# Side-chain requirements of a minibinder for a DUF3710 protein

The site on this DUF3710 domain-containing protein from Actinomycetes posed a mixed chemical problem. Nonpolar side chains lay among arginines and glutamates across strands, helices and loops, so a partner had to cover greasy surface while accommodating charged groups. We compared variants of a 63-residue minibinder against this target. All structures and binding effects were computed rather than measured, and may be mistaken.

Target sequence: MKFRRKSADAEAASEISAGSEAADLVVPSGPFDIDDLPAEDDVPRVDLGSMLVAPGRDLELRLQVDEDEEEVQAVVLAGPEGALELRAFAAPRGGDLWSEIRPRLAADYAQRGGTATEREGRFGPELVCQVTVRTQDGRTGTQPSRVIGVNGSRWMLRATLMGRPAQDDAAAAPWEEAIEQIVIRRGAQAMPVGAALPLAMPPREQLVERPST

Starting binder: LIKETIKETIVPQIIFAAMKYIGSYDADPKEVVEKAKQKVDDPEFYEVFEEYKKPWVFVKTNQ

Structure prediction before any mutation:
């Protein structure tokens, strides 16, 4: 039995476990296409238009917005030791946009004096990366990250995990659980391959003031 | 368009690297950007700060 399943419309040819269909199924995990979301799913998610996010209790959902506060431009789940930045892109049906982007992204890390090395992760191939930063006192630092790509039906999710969770798989669990809860609403709109899917503001009553730090 | 997808992947990481250097990953982004401008000597960060000036909002999540 395979842990990873194709999205909807897959024939049962490759992997559907007869055992999992004969009882209440082992709970499927995402990221999901909205058309594949299990009917009994009752997880509360923040609806950002093309992306629905359930951060759990330990992570803070932050949004970067335009100056008019009408459009979401970045989605981040933040904790004290790490952050996860989420973005979704238009992709061809049945394609593998992540395999096209991954080597180019690794090259860009190298051009910046960082590193990027492939590994197999929970969600498929990912990049294990370092970014270098130079400070005015002449010191340099590095930031560990993992870039996780997931192909779906006409979309690709990029999840960028930063900080200690990028180096410590046990520390990554809260963020990886959040990735598993993501739902992508691709919609029918034609879009160029690689274009970011549009994000929308959630209802204003869901927004909070950041406490003073 | 794919080139812009790559840029959109790396630019946030540069800002979050500055957040770690100055404070923590859950620090207020507005405060971190202002403090990073005073401490970072890296042309890539100066370019990124202009894109990170946009406001941030916070979302109440279920417990």
């Amino acid at each position: 039995m395979k842990f990873r399943r194709k999205s909807a419309d897959a024939e049962a040819a490759s992997e559907i476990s007869a055992g999992s269909e004969a009882a209440d199924l082992v709970v499927p995990s995402g990221p999901f296409d909205i058309d594949d979301l299990p009917a009994e799913d009752d997880v509360p998610r923040v609806d950002l238009g093309s992306m629905l996010v359930a951060p759990g209790r330990d992570l803070e959902l932050r949004l970067q917005v335009d100056e008019d506060e009408e459009e979401v431009q970045a989605v981040v789940l933040a904790g004290p030791e790490g952050a996860l930045e989420l973005r979704a892109f238009a992709a061809p049906r049945g394609g593998d946009l992540w395999s096209e982007i991954r080597p180019r992204l690794a090259a860009d890390y190298a051009q910046r004096g960082g590193t990027a090395t492939e590994r197999e992760g929970r969600f498929g191939p990912e990049l294990v990366c370092q970014v270098t930063v130079r400070t005015q006192d002449g010191r340099t630092g590095t930031q560990p990250s993992r870039v996780i790509g997931v192909n779906g039906s006409r979309w690709m999710l990029r999840a960028t995990l930063m900080g200690r969770p990028a180096q410590d798989d046990a520390a990554a669990a809260p963020w990886e659980e959040a990735i598993e809860q993501i739902v992508i609403r691709r919609g029918a709109q034609a879009m160029p391959v690689g274009a970011a899917l549009p994000l929308a503001m959630p209802p204003r009553e869901q927004l909070v003031e950041r406490p003073s730090t | 368009l794919i080139k812009e997808t790559i840029k959109e992947t790396i630019v946030p990481q540069i800002i979050f690297a500055a957040m770690k250097y100055i404070g923590s990953y859950d620090a207020d982004p507005k405060e971190v950007v202002e403090k990073a401008k005073q401490k970072v000597d890296d042309p890539e960060f100066y370019e990124v700060f202009e894109e990170y000036k946009k406001p941030w909002v916070f979302v109440k999540t279920n417990q």

## Round 1: A17V + A27S

Our calculations indicated that A17V + A27S was neutral toward complex formation, and the starting design was retained. In the binder's first helix, V17 still rested against target Q143 but lost the backbone hydrogen bond that alanine had made to it. Loop residue 27 lost its backbone hydrogen bond to target R62 and found no lasting replacement. Neither bond appeared essential.

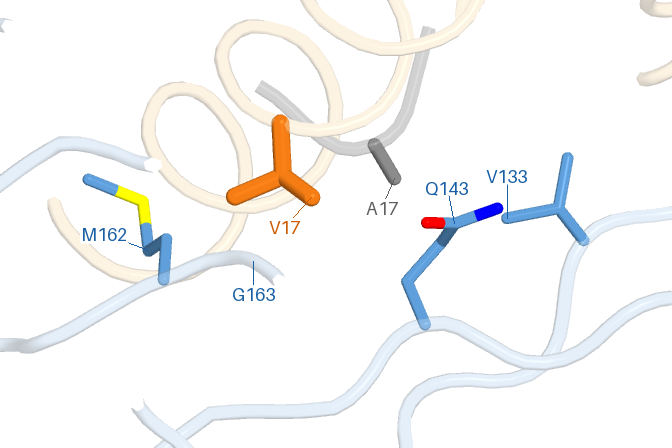
A17V beside target V133, Q143, M162 and G163, with the old side chain gray, the new one orange and target residues blue. In every panel, a dashed line is a polar contact in that particular model; some don't hold up in repeat predictions, and the text doesn't count them.

## Round 2: K39L

K39L was a large predicted improvement on the starting design and was carried forward. In the binder's second helix, lysine had made a main-chain hydrogen bond with target Q136. Leucine instead bonded to the backbone of target R134 and packed against V133. A branched hydrocarbon probably suited this valine better than a flexible, charged side chain did. Binder F16 also shifted, from target V76 toward G82 and G163, so the benefit may not have been purely local.

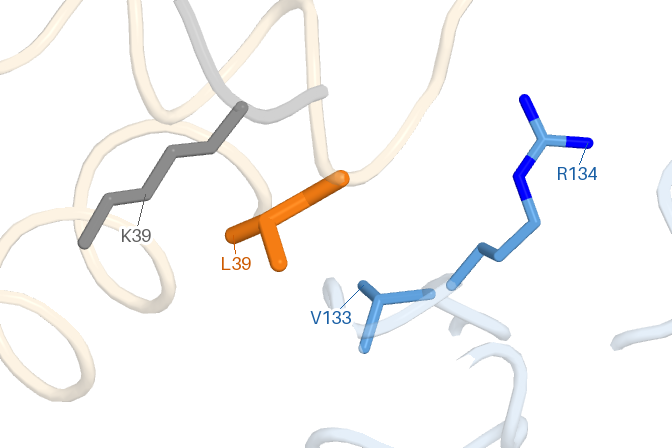
K39L beside target V133 and R134, with the old binder superimposed on the new pose.

## Round 3: F58Y

We would call F58Y neutral for predicted binding, and it was not kept. On the binder's strand, either ring lay against target E60, R62 and R210, with the backbone hydrogen-bonded to V208. The added hydroxyl found no partner on the target, which may explain the indifference.

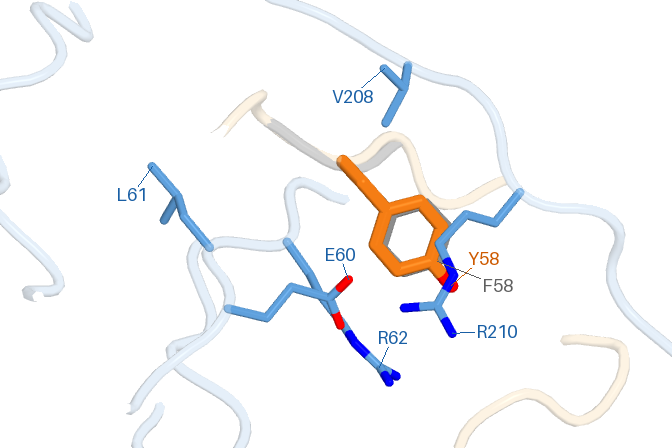
F58Y among target E60, L61, R62, V208 and R210.

## Round 4: L39F + K60Y

Our calculations indicated that L39F + K60Y disfavored complex formation, and the pair was dropped. Binder F39 preserved leucine's contacts and also reached target T135, while binder Y21 lost its packing against V133 and T135, suggesting competition between the rings. In the binder's terminal loop, Y60 kept the backbone pairing with target Q206 but lost lysine's packing there and its hydrogen bond to the E205 backbone. Either mutation could have been responsible.

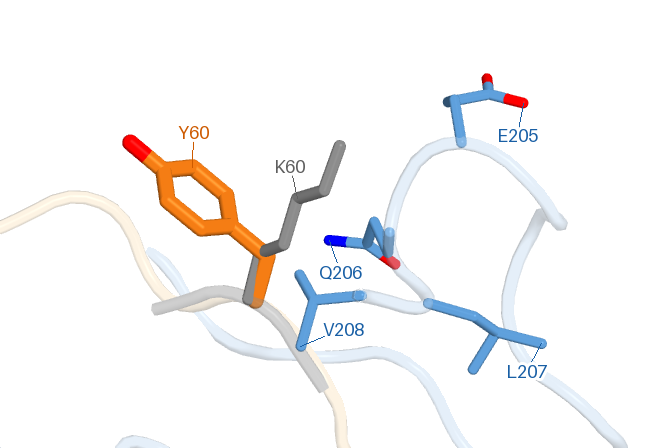
K60Y alongside target E205, Q206, L207 and V208.

## Round 5: D28Y + K60T

D28Y + K60T was a large predicted regression from the best design so far and was discarded. Binder loop position 28 had no persistent target contact before or after. Binder T60 stayed paired with target Q206 but lost the bond to E205 and the packing against V208. Together with the previous round, this suggested a role for lysine's long reach and terminal amine, although an indirect effect of D28Y could not be excluded.

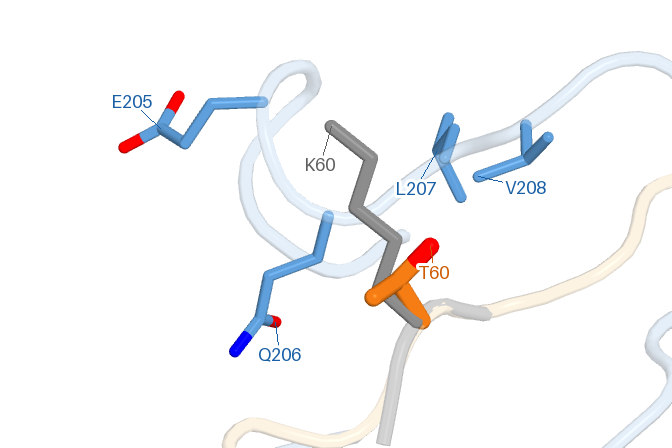
K60T alongside target E205, Q206, L207 and V208.

## Round 6: L39M

We would rate L39M neutral for modelled binding, so leucine stayed. Methionine maintained the packing on target V133 and the backbone bond with R134, and also leaned on R134. The similar outcome implied that nonpolar character mattered more here than leucine's exact shape.

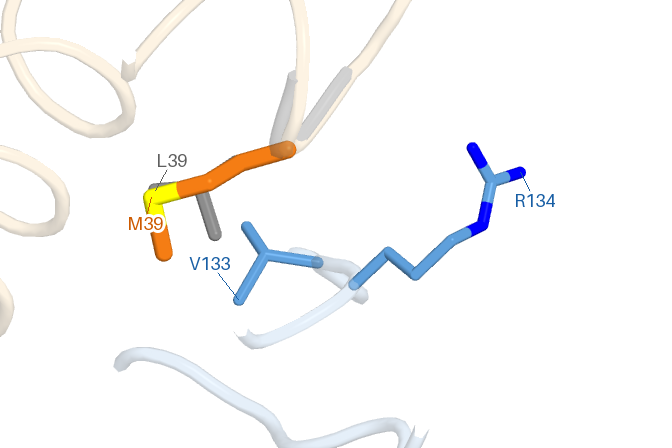
L39M next to target V133 and R134.

## Round 7: F45Q

The calculations showed F45Q to be neutral toward complex formation, and it was not adopted. In the binder's third helix, glutamine lay against target R112 just as phenylalanine had. An aromatic ring can interact favorably with arginine, but this contact apparently did not require one.

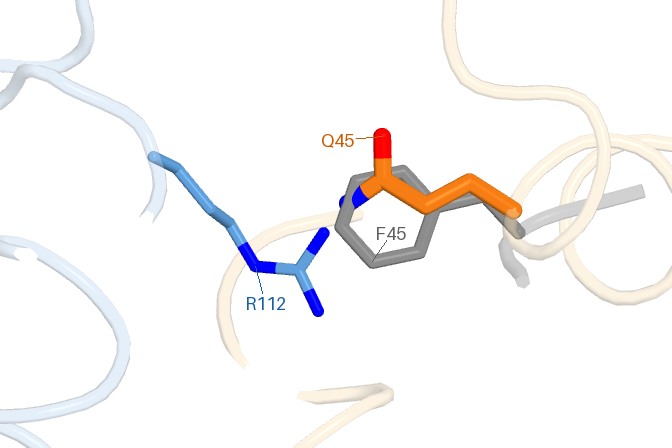
F45Q next to target R112.

## Round 8: D26H

D26H brought no appreciable predicted change from the best design so far, and aspartate remained. This binder loop residue had formed salt bridges with target R62 and R210. Histidine exchanged them for packing on R210 and a hydrogen bond to target T213, while binder Q13 gained bonds to the target backbone at Q143 and P144. These contacts may have offset the lost charge pairing.

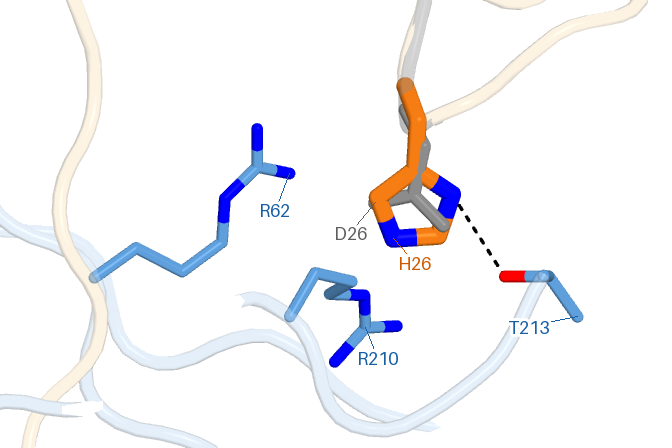
D26H with target R62, R210 and T213.

## Round 9: D26L

We would call D26L a loser by a wide margin for predicted binding, and it was rejected. Leucine gave up the same salt bridges and touched only target P211. Because histidine had been tolerated, loss of the negative charge could not be the whole explanation. More plausibly, this arginine-flanked position needed a polar group, which leucine lacked.

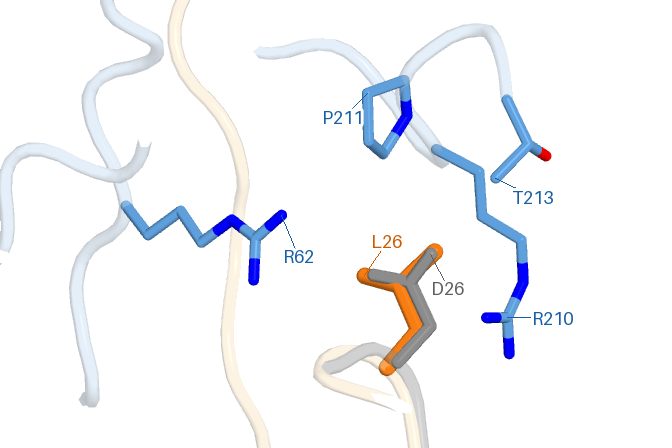
D26L with target R62, R210, P211 and T213.

## Round 10: T9Y

Our calculations indicated that T9Y neither favored nor disfavored complex formation, and it was set aside. Threonine, in the binder's first helix, had packed against target L105, V147 and R158 and hydrogen-bonded to R158. Tyrosine extended to target F89, I101 and M156 but gave up V147 and the hydrogen bond. Wider nonpolar coverage seemed roughly to balance those losses.

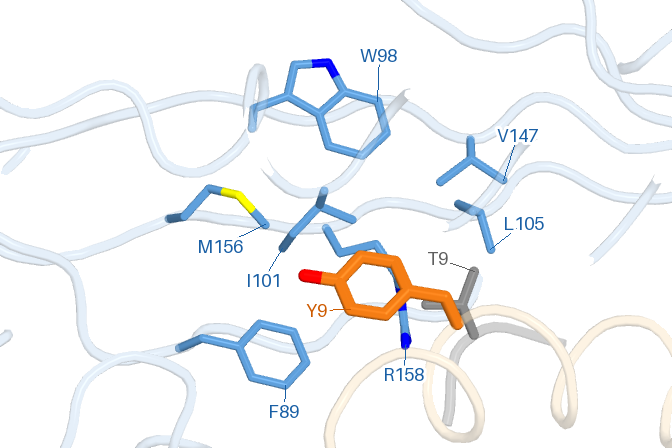
T9Y among target F89, I101, L105, V147, M156 and R158.

## Round 11: T5M

T5M was a predicted improvement on the best design so far and was kept alongside K39L. Threonine, near the start of the binder's first helix, had touched only target F89, whereas methionine also reached I101 and G194. Its long, flexible side chain probably filled this largely nonpolar patch more completely. Nearby, binder I2 gained contact with target V193, and binder I6 with target I101.

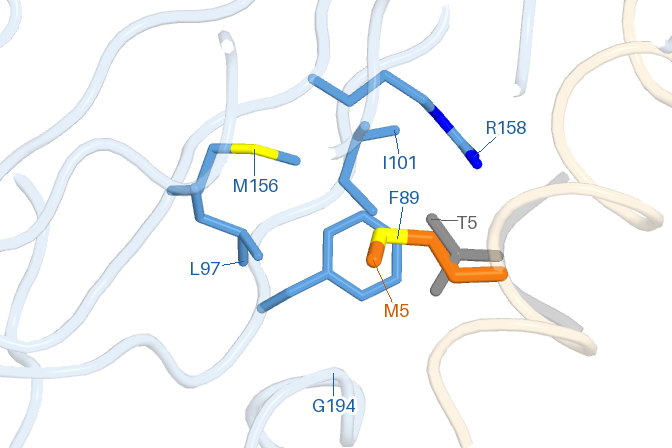
T5M among target F89, L97, I101, M156, R158 and G194.

## Round 12: F58K

We would call F58K neutral for computed binding, so phenylalanine was retained. Lysine preserved the backbone bond with target V208 and formed a salt bridge with E60, but it left R210 and brought its positive charge close to R62. Attraction and repulsion may have cancelled on this mixed-charge surface.

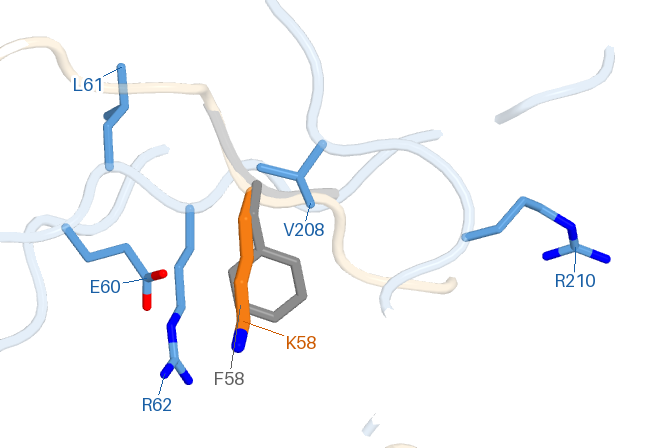
F58K among target E60, L61, R62, V208 and R210.

## Round 13: Y25M + F45L

Our calculations indicated that Y25M + F45L favored complex formation, and both mutations were carried forward. The direct contacts did not explain the gain: binder loop residue 25 still bonded to target R62 through its backbone, and residue 45 still lay against target R112. Elsewhere, binder Y52 gained a hydrogen bond to target E85, and binder I10 and K54 gained packing on target R112 and Q73, respectively. The binder may have settled differently, but neither mutation could be credited alone.

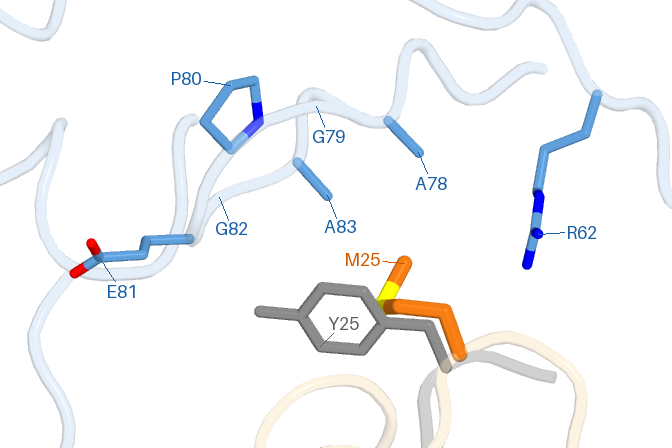
Y25M near target R62 and the segment from A78 to A83.

## Round 14: I14K + V59K

I14K + V59K was a predicted regression from the best design so far and was not kept. In the binder's first helix, I14 had only grazed target V131, whereas lysine packed against it and bonded to the T132 backbone. On the binder's strand, K59 kept its backbone pairing with target L61 and its packing on V46 and L61, but traded L63 for Q206. Placing a charge in that hydrophobic cluster was a plausible cost, though the mutations were not tested separately.

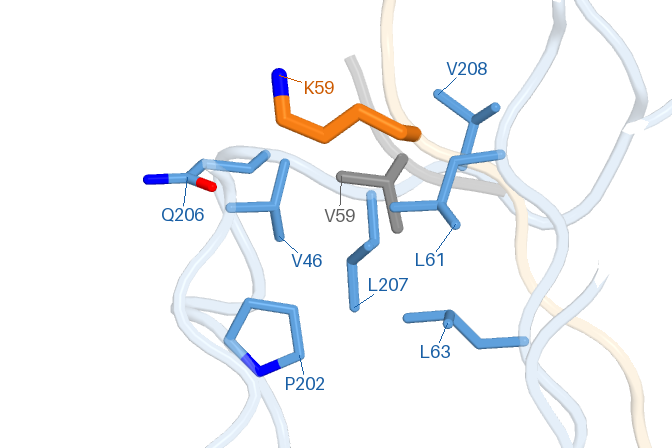
V59K among target V46, L61, L63 and Q206.

## Round 15: Y21F + D42A

We would judge Y21F + D42A neutral for predicted binding, and neither mutation was adopted. In the binder's first helix, F21 covered target V133 and T135 as tyrosine had, suggesting that the ring sufficed. Binder loop residue 42 lost its salt bridge with target R112 and scarcely reached it as alanine. Binder E44 also paired with that arginine, which may have softened the loss.

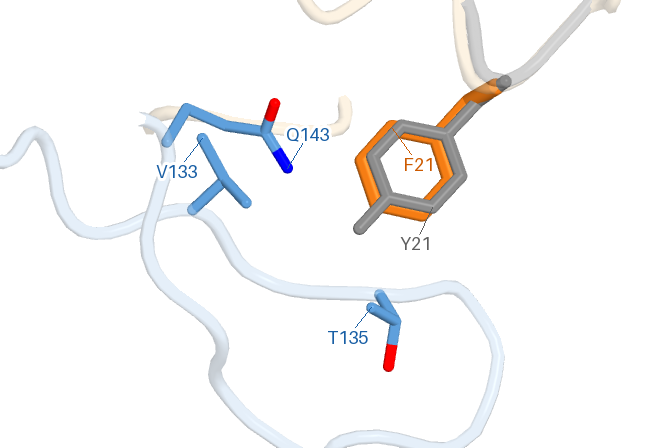
Y21F beside target V133, T135 and Q143.

## The resulting design and the target's preferences

The best design overall carried T5M + Y25M + K39L + F45L. It was predicted to bind far better than the start, and its interface was modelled with confidence.

Final binder: LIKEMIKETIVPQIIFAAMKYIGSMDADPKEVVEKAKQLVDDPELYEVFEEYKKPWVFVKTNQ

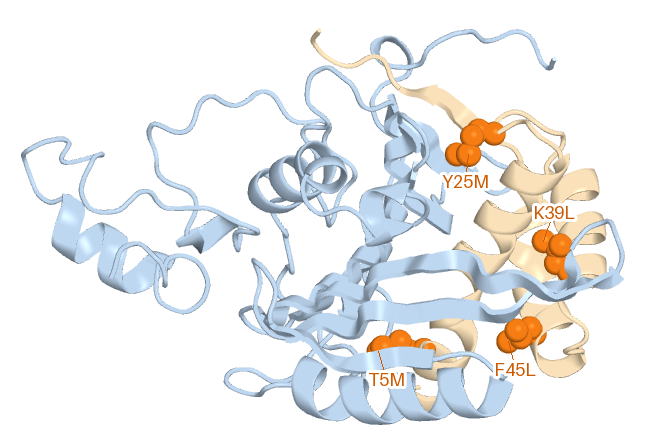
The final complex, with the target pale blue, the binder pale orange and side chains that differ from the start as orange spheres.

The modelled interface rested on the binder's first helix, including M5, I6, T9, I10, Q13 and F16, and on its segment from W56 to K60, which paired with the target backbone at L61, L63, Q206 and V208. The predictions most clearly favored leucine or methionine at binder position 39, against target V133, and methionine at position 5, against target F89 and I101. Binder M25 and L45 were favored as a pair, and position 26 accepted aspartate or histidine. Positions 9 and 58 tolerated the replacements tried, without benefit.

The predictions argued strongly against leucine at binder position 26, between the target's arginines. Less certainly, because the evidence came from paired mutations, they favored keeping lysine at position 60 within reach of the target E205 backbone, and avoiding a charge at position 59, where valine met target V46, L61 and L63.